Researcher: The target is a YD repeat protein from Alphaproteobacteria, possibly one domain of it: MTPQTKQDCRYFLSYSGVKLPINLVSPLDPEALANRNTYIRAWFDARERLIRFEKLVYGEIELVHCYDYDDDGVLRRAAITMLDEEPVYVSFDQASSDAPAA

The starting antibody Fv, numbered sequentially along each chain, is: VH: EVQLVESGAEVKKPGSSVKVSCKASGGSIDTYGWSWVRQAPGQGLEWMGGISLMLRVTNYAQKFQGRVTITADRSTSTVYMELSGLRSEDTAVYYCARLPFDLTDNLKPLWGRGTLVTVSS VL: QSVLTQPPSASGTPGQRVTISCSGSSSKIARRSFYWYQQLPGTAPKLLIYRNNKRPSGVPDRFSGSKSGTSASLAISGLRSEDEADYYCATIEFLRIIEVFGGGTKLTVL

Computed backbone of the complex, before any changes:
């Protein structure tokens, strides 16, 4: 299910990190967007977890991440789309607590 | 400036294996895709396979399926390509290439200088 | 199975314009961007055009690229002797880390 509300949209300049979910950084005020060719717009759920972001370049959406979490706040699935390519789906369904962050 | 440093030239006997390394000097290897391409003498470019650690993706060209293994070591920022069952037609220059996921690099591949692998008896 | 077909050779004289074609075998290629590489003898491939028509810093504007559906074209205007090289088109699936290369075109400058 893709969220369609634009009411909770936040803006960022970039992101950091080496694993999903991506950490968005350098928040932007909406007024700053008029002078930018590249920015990120993002949506969060009621628990402040990132559920979707889109990276825009010259008005076109070039990268999309969508995230699904379980009730404990653990990321379970990601859907990633770049340009017009078919989406890639990443699953985190098991007790893979040995994720590569060690 | 990011540089890709590949392992040195190797001479191998038929039937053996070779493992070529590709080390990135900057940035995390998780945020990029990594592709291996070879070129036999006088021949064109031939994609062998690729890996993405962040996306948990590994794909191999059908021609090399079963003989090629691509892995990565986060602690040393090194990507490996291992080709088994070597034959004389596997004599080639082996390139690694870094493919961006994010558009900060404008989707520009970065190539290593290549590693010559010679298979002879 | 996607295949990119290039003419095996092309030629021109200094100052002329040469065009190298790249034809995709699959309708799926229409959704992908084309890349062009220049390979001088004894060297690694060098990126010449990315995302169909964009030039990296340091590539002269006499090199240009275009795409139409499943086909792409590289144009070299003002041909120079140092342009004698092999030229490869490619498509890249960035999320799956899959590349397809054309067979290459040997450009001779007469």
């Amino acid at each position: 299910m893709t969220p369609q509300t634009k009411q909770d949209c936040r803006y960022f300049l970039s992101y950091s990190g080496v694993k999903l979910p991506i950490n968005l950084v350098s928040p932007l005020d909406p007024e700053a967007l008029a002078n930018r060719n590249t920015y990120i717009r993002a949506w969060f759920d009621a628990r402040e977890r990132l559920i979707r972001f889109e990276k825009l370049v010259y008005g076109e959406i070039e990268l999309v991440h969508c995230y699904d979490y379980d009730d404990d706040g653990v990321l379970r699935r990601a859907a990633i789309t770049m340009l017009d390519e078919e989406p890639v789906y990443v699953s985190f369904d098991q007790a893979s607590s040995d994720a590569p962050a060690a | 400036e990011v540089q890709l440093v590949e392992s040195g030239a190797e001479v191998k006997k038929p039937g053996s294996s070779v493992k070529v390394s590709c080390k990135a000097s900057g940035g995390s290897i998780d945020t990029y895709g990594w592709s291996w391409v070879r070129q036999a003498p006088g021949q064109g470019l031939e994609w062998m396979g690729g890996i993405s650690l962040m996306l948990r993706v590994t794909n191999y060209a059908q021609k090399f399926q079963g003989r090629v293994t691509i892995t990565a070591d986060r602690s040393t920022s090194t990507v490996y390509m291992e080709l088994s069952g070597l034959r004389s037609e596997d004599t080639a220059v082996y390139y690694c290439a870094r493919l961006p996921f994010d558009l900060t690099d404008n989707l520009k591949p970065l190539w290593g200088r290549g590693t010559l692998v010679t298979v002879s008896s | 199975q996607s295949v990119l077909t290039q003419p095996p050779s092309a030629s021109g004289t200094p100052g002329q314009r040469v065009t190298i074609s790249c034809s995709g075998s699959s309708s799926k290629i229409a959704r992908r961007s084309f890349y062009w590489y220049q390979q001088l003898p004894g060297t690694a491939p060098k990126l010449l055009i990315y995302r169909n028509n964009k030039r990296p810093s340091g590539v002269p504007d006499r090199f240009s690229g275009s795409k139409s559906g499943t086909s792409a074209s590289l144009a070299i205007s003002g041909l120079r002797s140092e342009d004698e090289a092999d030229y490869y088109c490619a498509t890249i699936e960035f999320l799956r880390i899959i590349e397809v290369f054309g067979g290459g075109t040997k450009l001779t400058v007469l």

Modeller: All structures and binding outcomes here are computed predictions, untested by experiment.

Researcher: Does serine in place of VH Thr31 hurt or help binding?

Modeller: Neither, by prediction. In CDR-H1, threonine packs against target Val18, while serine only brushes Val18 and Gly17. The missing methyl group seems to matter little, and the parent sequence stays.

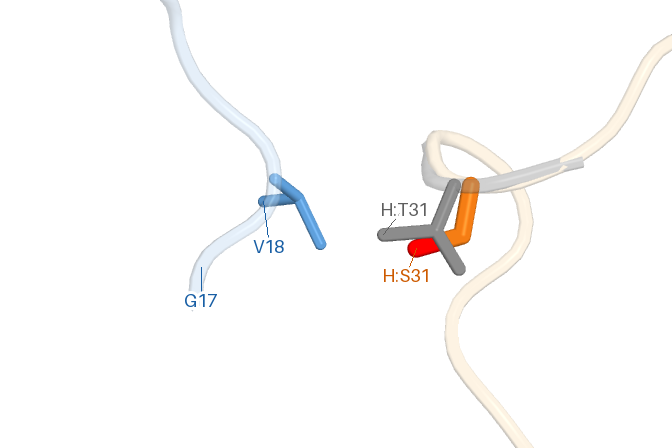
Serine in place of VH Thr31 near target Gly17 and Val18, with old side chains gray, new ones orange and target residues blue. These views use one predicted model apiece and draw its polar contacts as dashes; some don't hold up in repeat predictions, and the text doesn't count them.

Researcher: Does proline in place of VL Leu95 outperform the parent sequence?

Modeller: No, it is predicted to do far worse, with no reliable pose. This CDR-L3 leucine rests on target Ile80, Thr81, Met82 and Val88, and its backbone hydrogen-bonds to Glu85. Proline lacks an amide hydrogen and constrains the loop, which could disrupt both interactions.

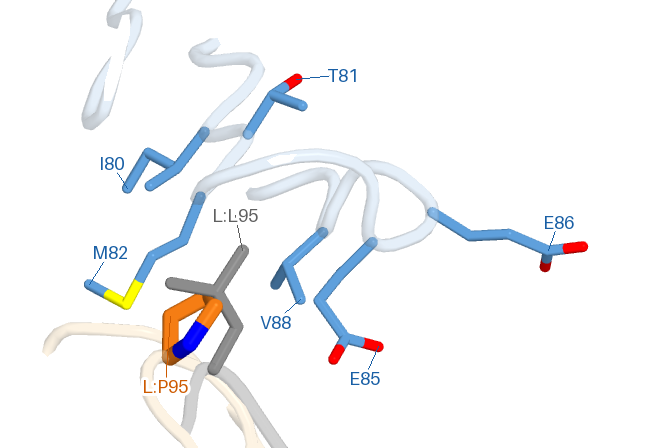
Proline in place of VL Leu95 near target Ile80, Met82, Glu85 and Val88.

Researcher: Would I regret ordering arginine in place of VL Leu95?

Modeller: Probably: predicted binding is far worse, with no dependable pose. Although the target has acidic residues nearby, leucine's own patch is mostly hydrophobic and likely accommodates a charge poorly.

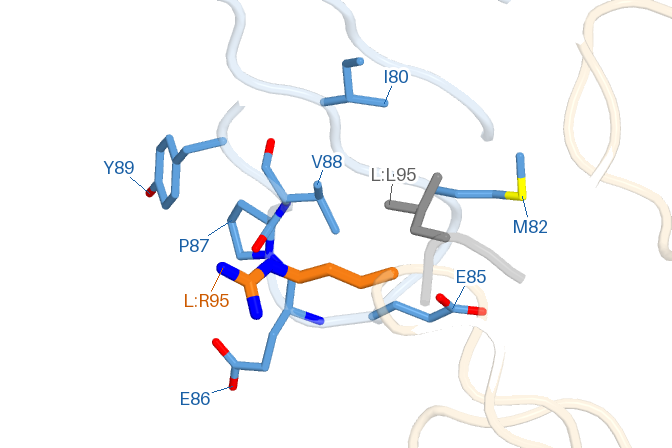
Arginine in place of VL Leu95, overlaid on the parent's pose near target Ile80, Met82 and Val88.

Researcher: What happens to affinity with glycine in place of VH Ser28, isoleucine in place of VH Thr31 and methionine in place of VL Leu95?

Modeller: Predicted affinity falls. Both VH positions keep their contact with target Val18, methionine preserves leucine's contacts, and VH Phe101 gains target Leu63. However, VL Arg96 loses its packing on target Val88 and its hydrogen bonds to the Glu86 and Pro87 backbone. That may be the cost, though no single mutation can be blamed.

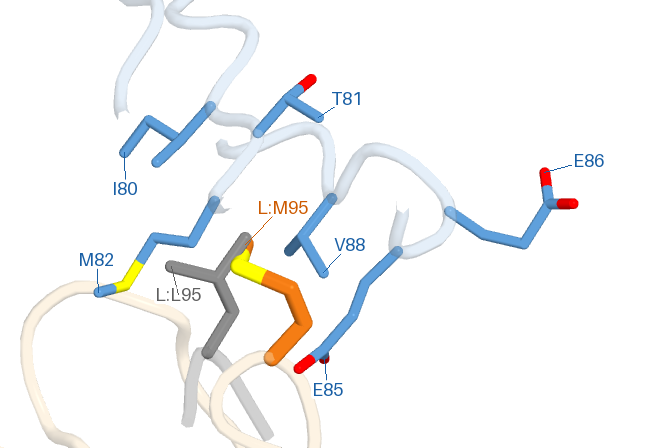
Methionine in place of VL Leu95 near target Ile80, Met82 and Val88.

Researcher: Consider phenylalanine in place of VL Ser33, arginine in place of VL Ile92 and tyrosine in place of VL Leu95. Do they raise, lower or preserve binding?

Modeller: They lower it in the model. Phenylalanine gains packing on target Glu62 and Leu83, while arginine, like isoleucine, only grazes Glu85. Tyrosine reaches target Leu63 but loses the backbone bond to Glu85. The pose shifts, perhaps from the added bulk, and VH loses packing on target Val18, Leu20 and Phe92.

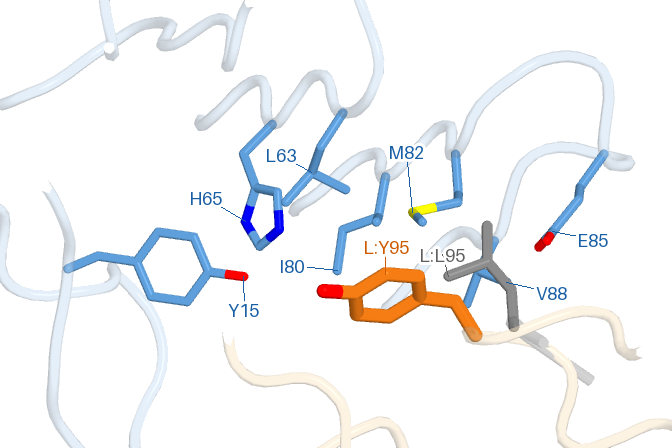
Tyrosine in place of VL Leu95 near target Leu63, Ile80, Met82 and Val88.

Researcher: Do threonine in place of VH Leu103, lysine in place of VL Arg31 and leucine in place of VL Phe94 hurt or help?

Modeller: Neither, in the predictions, so the parent sequence stays. Position 103 trades target Lys55 for Glu62. Lysine keeps the salt bridge to target Glu86 but loses Asp84, and leucine keeps phenylalanine's Met82 packing and Glu85 backbone bond. Retaining charge and hydrophobicity may be enough at these VL positions.

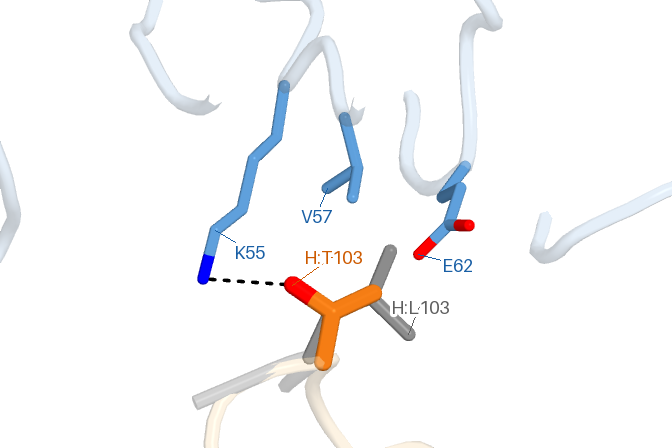
Threonine in place of VH Leu103 near target Lys55 and Glu62.

Researcher: Does a design with asparagine in place of VH Thr31, phenylalanine in place of VH Leu103 and alanine in place of VL Glu93 beat the parent sequence?

Modeller: No, its predicted binding is far worse. The old residues touch target Val18, Lys55 and Glu85 respectively, but the new design has no trustworthy pose. Phenylalanine might crowd CDR-H3, though the mutations cannot be separated.

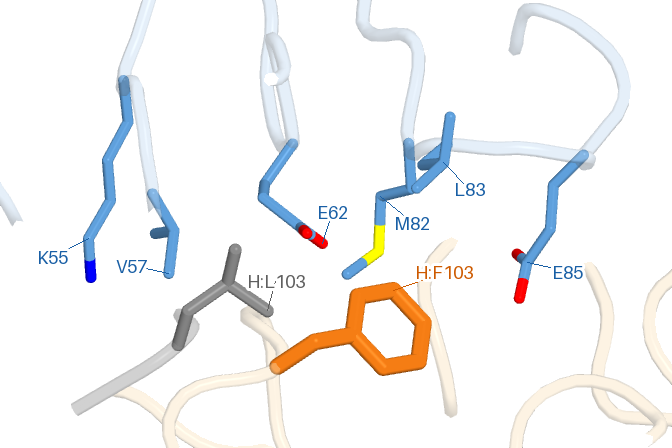
Phenylalanine in place of VH Leu103 near target Lys55, Glu62 and Met82.

Researcher: Would I regret serine in place of VH Thr31, glutamine in place of VH Phe101 and glycine in place of VH Leu103?

Modeller: No, predicted binding improves, and this becomes the parent sequence. Their packing on target Val18, Met82 and Lys55 respectively fades to light contact, so contacts do not explain the gain. Serine alone is neutral, which points toward the CDR-H3 pair, perhaps letting the loop settle more easily.

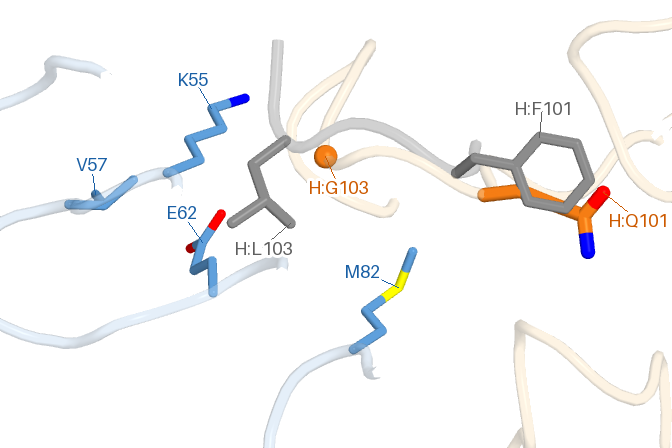
Glutamine in place of VH Phe101 and glycine in place of VH Leu103 near target Lys55, Glu62 and Met82.

Researcher: What happens to affinity with isoleucine in place of VL Leu95?

Modeller: Computed affinity falls. Isoleucine still packs on target Ile80, Met82 and Val88, but loses Thr81 and the Glu85 backbone bond. VL Arg31 and Arg96 also lose their bonds to target Glu86. Branching next to the backbone may disturb the loop, suggesting that shape matters alongside hydrophobicity.

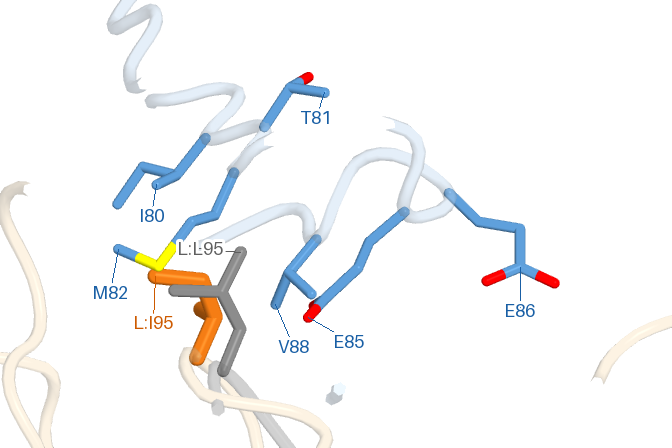
Isoleucine in place of VL Leu95 near target Ile80, Thr81, Met82 and Glu85.

Researcher: Consider leucine in place of VH Asp102, alanine in place of VL Pro56 and lysine in place of VL Glu93. Which way does binding go?

Modeller: It is predicted to rise, and all three carry forward. Aspartate packs on target Tyr15; leucine adds Ile22 and a backbone bond to Tyr15. Lysine packs on target Glu85, which glutamate only skims, and VL Arg96 gains a backbone bond there. Position 56 has no lasting contact either way. Better hydrophobic and charge matching are plausible reasons, but neither is isolated.

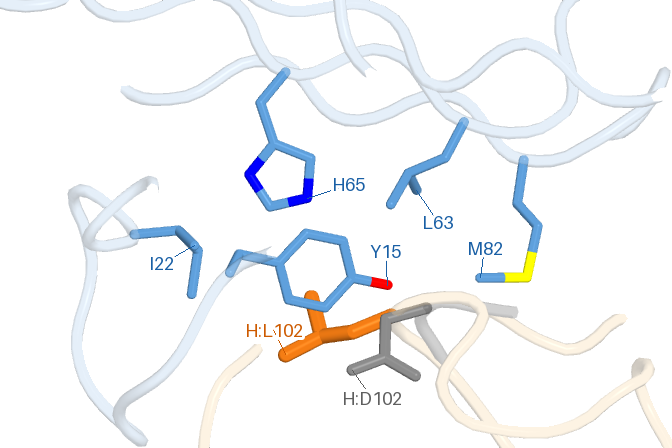
Leucine in place of VH Asp102 near target Tyr15 and Ile22.

Researcher: Do alanine in place of VH Pro100, tyrosine in place of VL Arg32 and histidine in place of VL Leu95 hurt or help?

Modeller: They hurt predicted binding badly, leaving no credible pose. Proline only grazes target Met82, but arginine bonds to the Asp84 backbone and pairs with Glu86, and leucine covers the hydrophobic patch. Either VL mutation could remove an anchor.

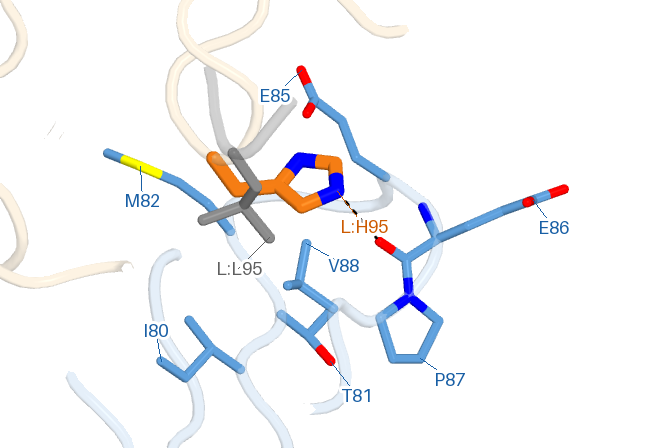
Histidine in place of VL Leu95 near target Ile80, Met82 and Val88.

Researcher: Do isoleucine in place of VH Val57, tyrosine in place of VH Pro100 and tyrosine in place of VL Arg51 outperform the parent sequence?

Modeller: No, they underperform in the model. The new VH residues pack more firmly on target Val88 and Met82. VL Tyr51 packs on target Leu83 but gives up the salt bridge to Glu62, which VH Leu107 also leaves. The extra packing apparently cannot compensate.

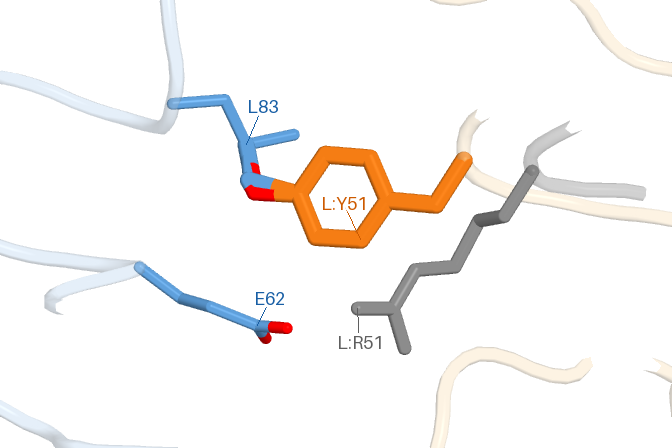
Tyrosine in place of VL Arg51 near target Glu62 and Leu83.

Researcher: Would I regret phenylalanine in place of VH Gln101, arginine in place of VH Leu102 and phenylalanine in place of VH Leu107?

Modeller: Probably: modelled binding is far worse. Both phenylalanines keep the old contacts. Arginine still packs on target Tyr15 and Ile22, trading the Tyr15 hydrogen bond for one to Gly17. Meanwhile VL Lys93 and Arg96 lose their hold on target Glu85, so a bulkier CDR-H3 may unsettle CDR-L3.

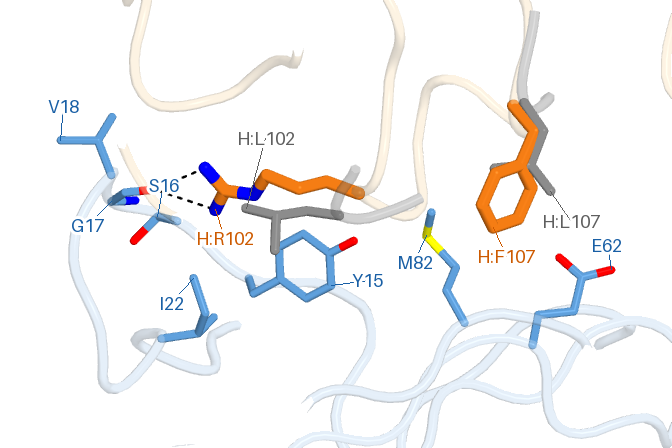
Arginine in place of VH Leu102 and phenylalanine in place of VH Leu107 near target Tyr15, Gly17, Ile22 and Met82.

Researcher: What happens to affinity with asparagine in place of VH Ser28, isoleucine in place of VH Leu55 and leucine in place of VH Pro100?

Modeller: Expected affinity falls. Asparagine packs more closely on target Val18, and position 100 still only brushes Met82. Isoleucine keeps target Ile80 but loses Val90, while VH Leu107 loses Leu83 and VL Arg32 its Glu86 salt bridge. These scattered losses may add up.

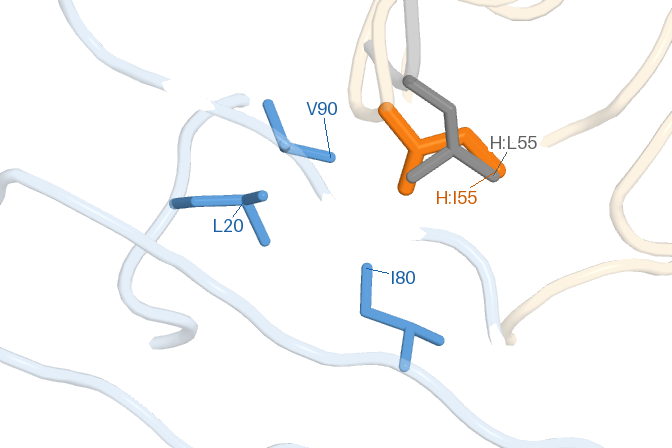
Isoleucine in place of VH Leu55 near target Leu20, Ile80 and Val90.

Researcher: Consider lysine in place of VH Leu102, glutamine in place of VL Phe94 and lysine in place of VL Leu95. Is binding raised, lowered or preserved?

Modeller: It is sharply lowered in the predictions, with no convincing pose. Three hydrophobic side chains that cover target Tyr15, Ile22, Ile80, Met82 and Val88 turn polar or charged, which probably makes them costly to bury.

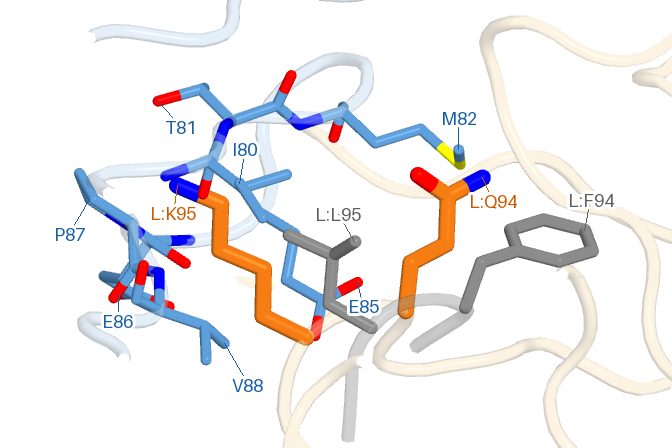
Glutamine in place of VL Phe94 and lysine in place of VL Leu95, overlaid on the parent's pose near target Ile80, Met82 and Val88.

Researcher: Does aspartate in place of VL Ser33 hurt or help?

Modeller: It hurts predicted binding. Serine has no lasting contact, and aspartate only grazes target Leu83. Contacts explain little, though the target's nearby Asp84, Glu85 and Glu86 may repel the added charge.

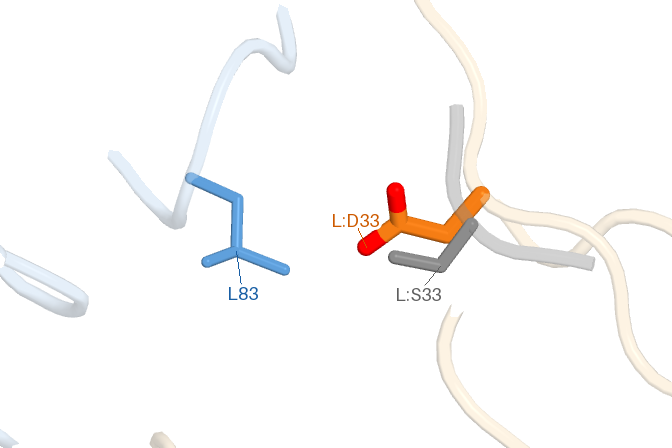
Aspartate in place of VL Ser33 near target Leu83.

Researcher: Does methionine in place of VL Phe34 outperform the parent sequence?

Modeller: Yes, it is predicted to, and it carries forward. Neither residue steadily touches the target, and VL Arg32 even loses its salt bridge to target Glu86. Contacts do not explain the gain, which may come from packing within the antibody.

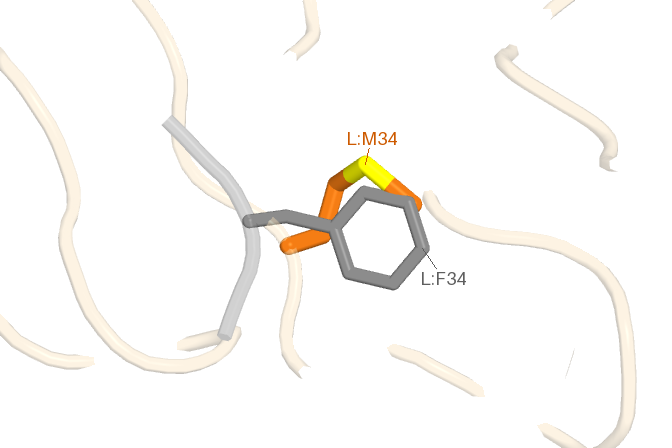
Methionine in place of VL Phe34, with no target residue close enough to draw.

Researcher: Would I regret glycine in place of VH Ser31?

Modeller: Not really: predicted binding is about the same, and serine stays. Both only skim target Val18, so this side chain seems to contribute little.

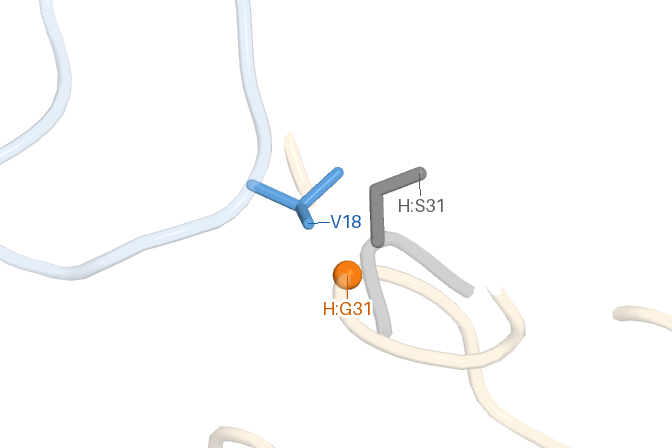
Glycine in place of VH Ser31 near target Val18.

Researcher: Which design is best overall?

Modeller: The one with VH Ser31, Gln101, Leu102 and Gly103 and VL Met34, Ala56 and Lys93. It has a confidently modelled interface and is predicted to bind far better than the start: VH: EVQLVESGAEVKKPGSSVKVSCKASGGSIDSYGWSWVRQAPGQGLEWMGGISLMLRVTNYAQKFQGRVTITADRSTSTVYMELSGLRSEDTAVYYCARLPQLGTDNLKPLWGRGTLVTVSS VL: QSVLTQPPSASGTPGQRVTISCSGSSSKIARRSMYWYQQLPGTAPKLLIYRNNKRASGVPDRFSGSKSGTSASLAISGLRSEDEADYYCATIKFLRIIEVFGGGTKLTVL

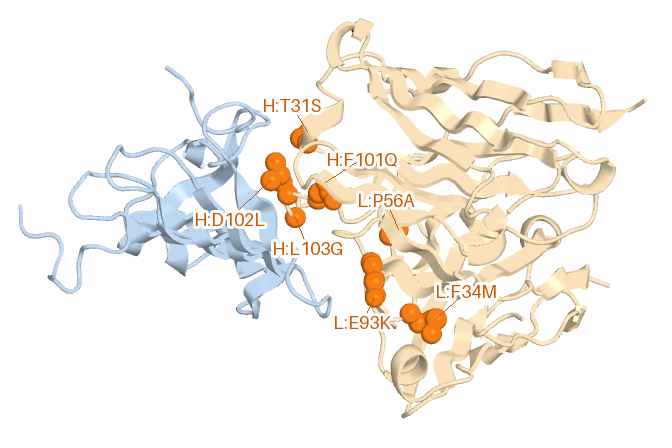
The final complex, with the target pale blue, the binder pale orange and side chains that differ from the start as orange spheres.

Researcher: What does this target want from a binder?

Modeller: The predictions favor hydrophobic side chains on its nonpolar patches. Above all, they favor VL Leu95 on target Ile80, Met82 and Val88, with VL Phe94 alongside. VH Leu102 covers target Tyr15 and Ile22, while VH Met54, Leu55 and Leu107 cover Leu20, Ile80 and Leu83 respectively.

They also favor positive charge facing the target's acids, with VL Arg51 at Glu62, Lys93 at Glu86 and Arg96 at Glu85. Backbone hydrogen bonds hold VL residues 94 to 96 to target Glu85, and VH Gly103 to target Tyr15 and Lys55. VH Arg56 bonds to the backbone of target Ser91.

They disfavor replacing VL Leu95, especially with proline or a charged residue, and adding an acid at VL 33. Less certainly, since those mutations come in groups, they disfavor extra bulk in CDR-H3, positive charge at VH 102 and losing VL Arg51.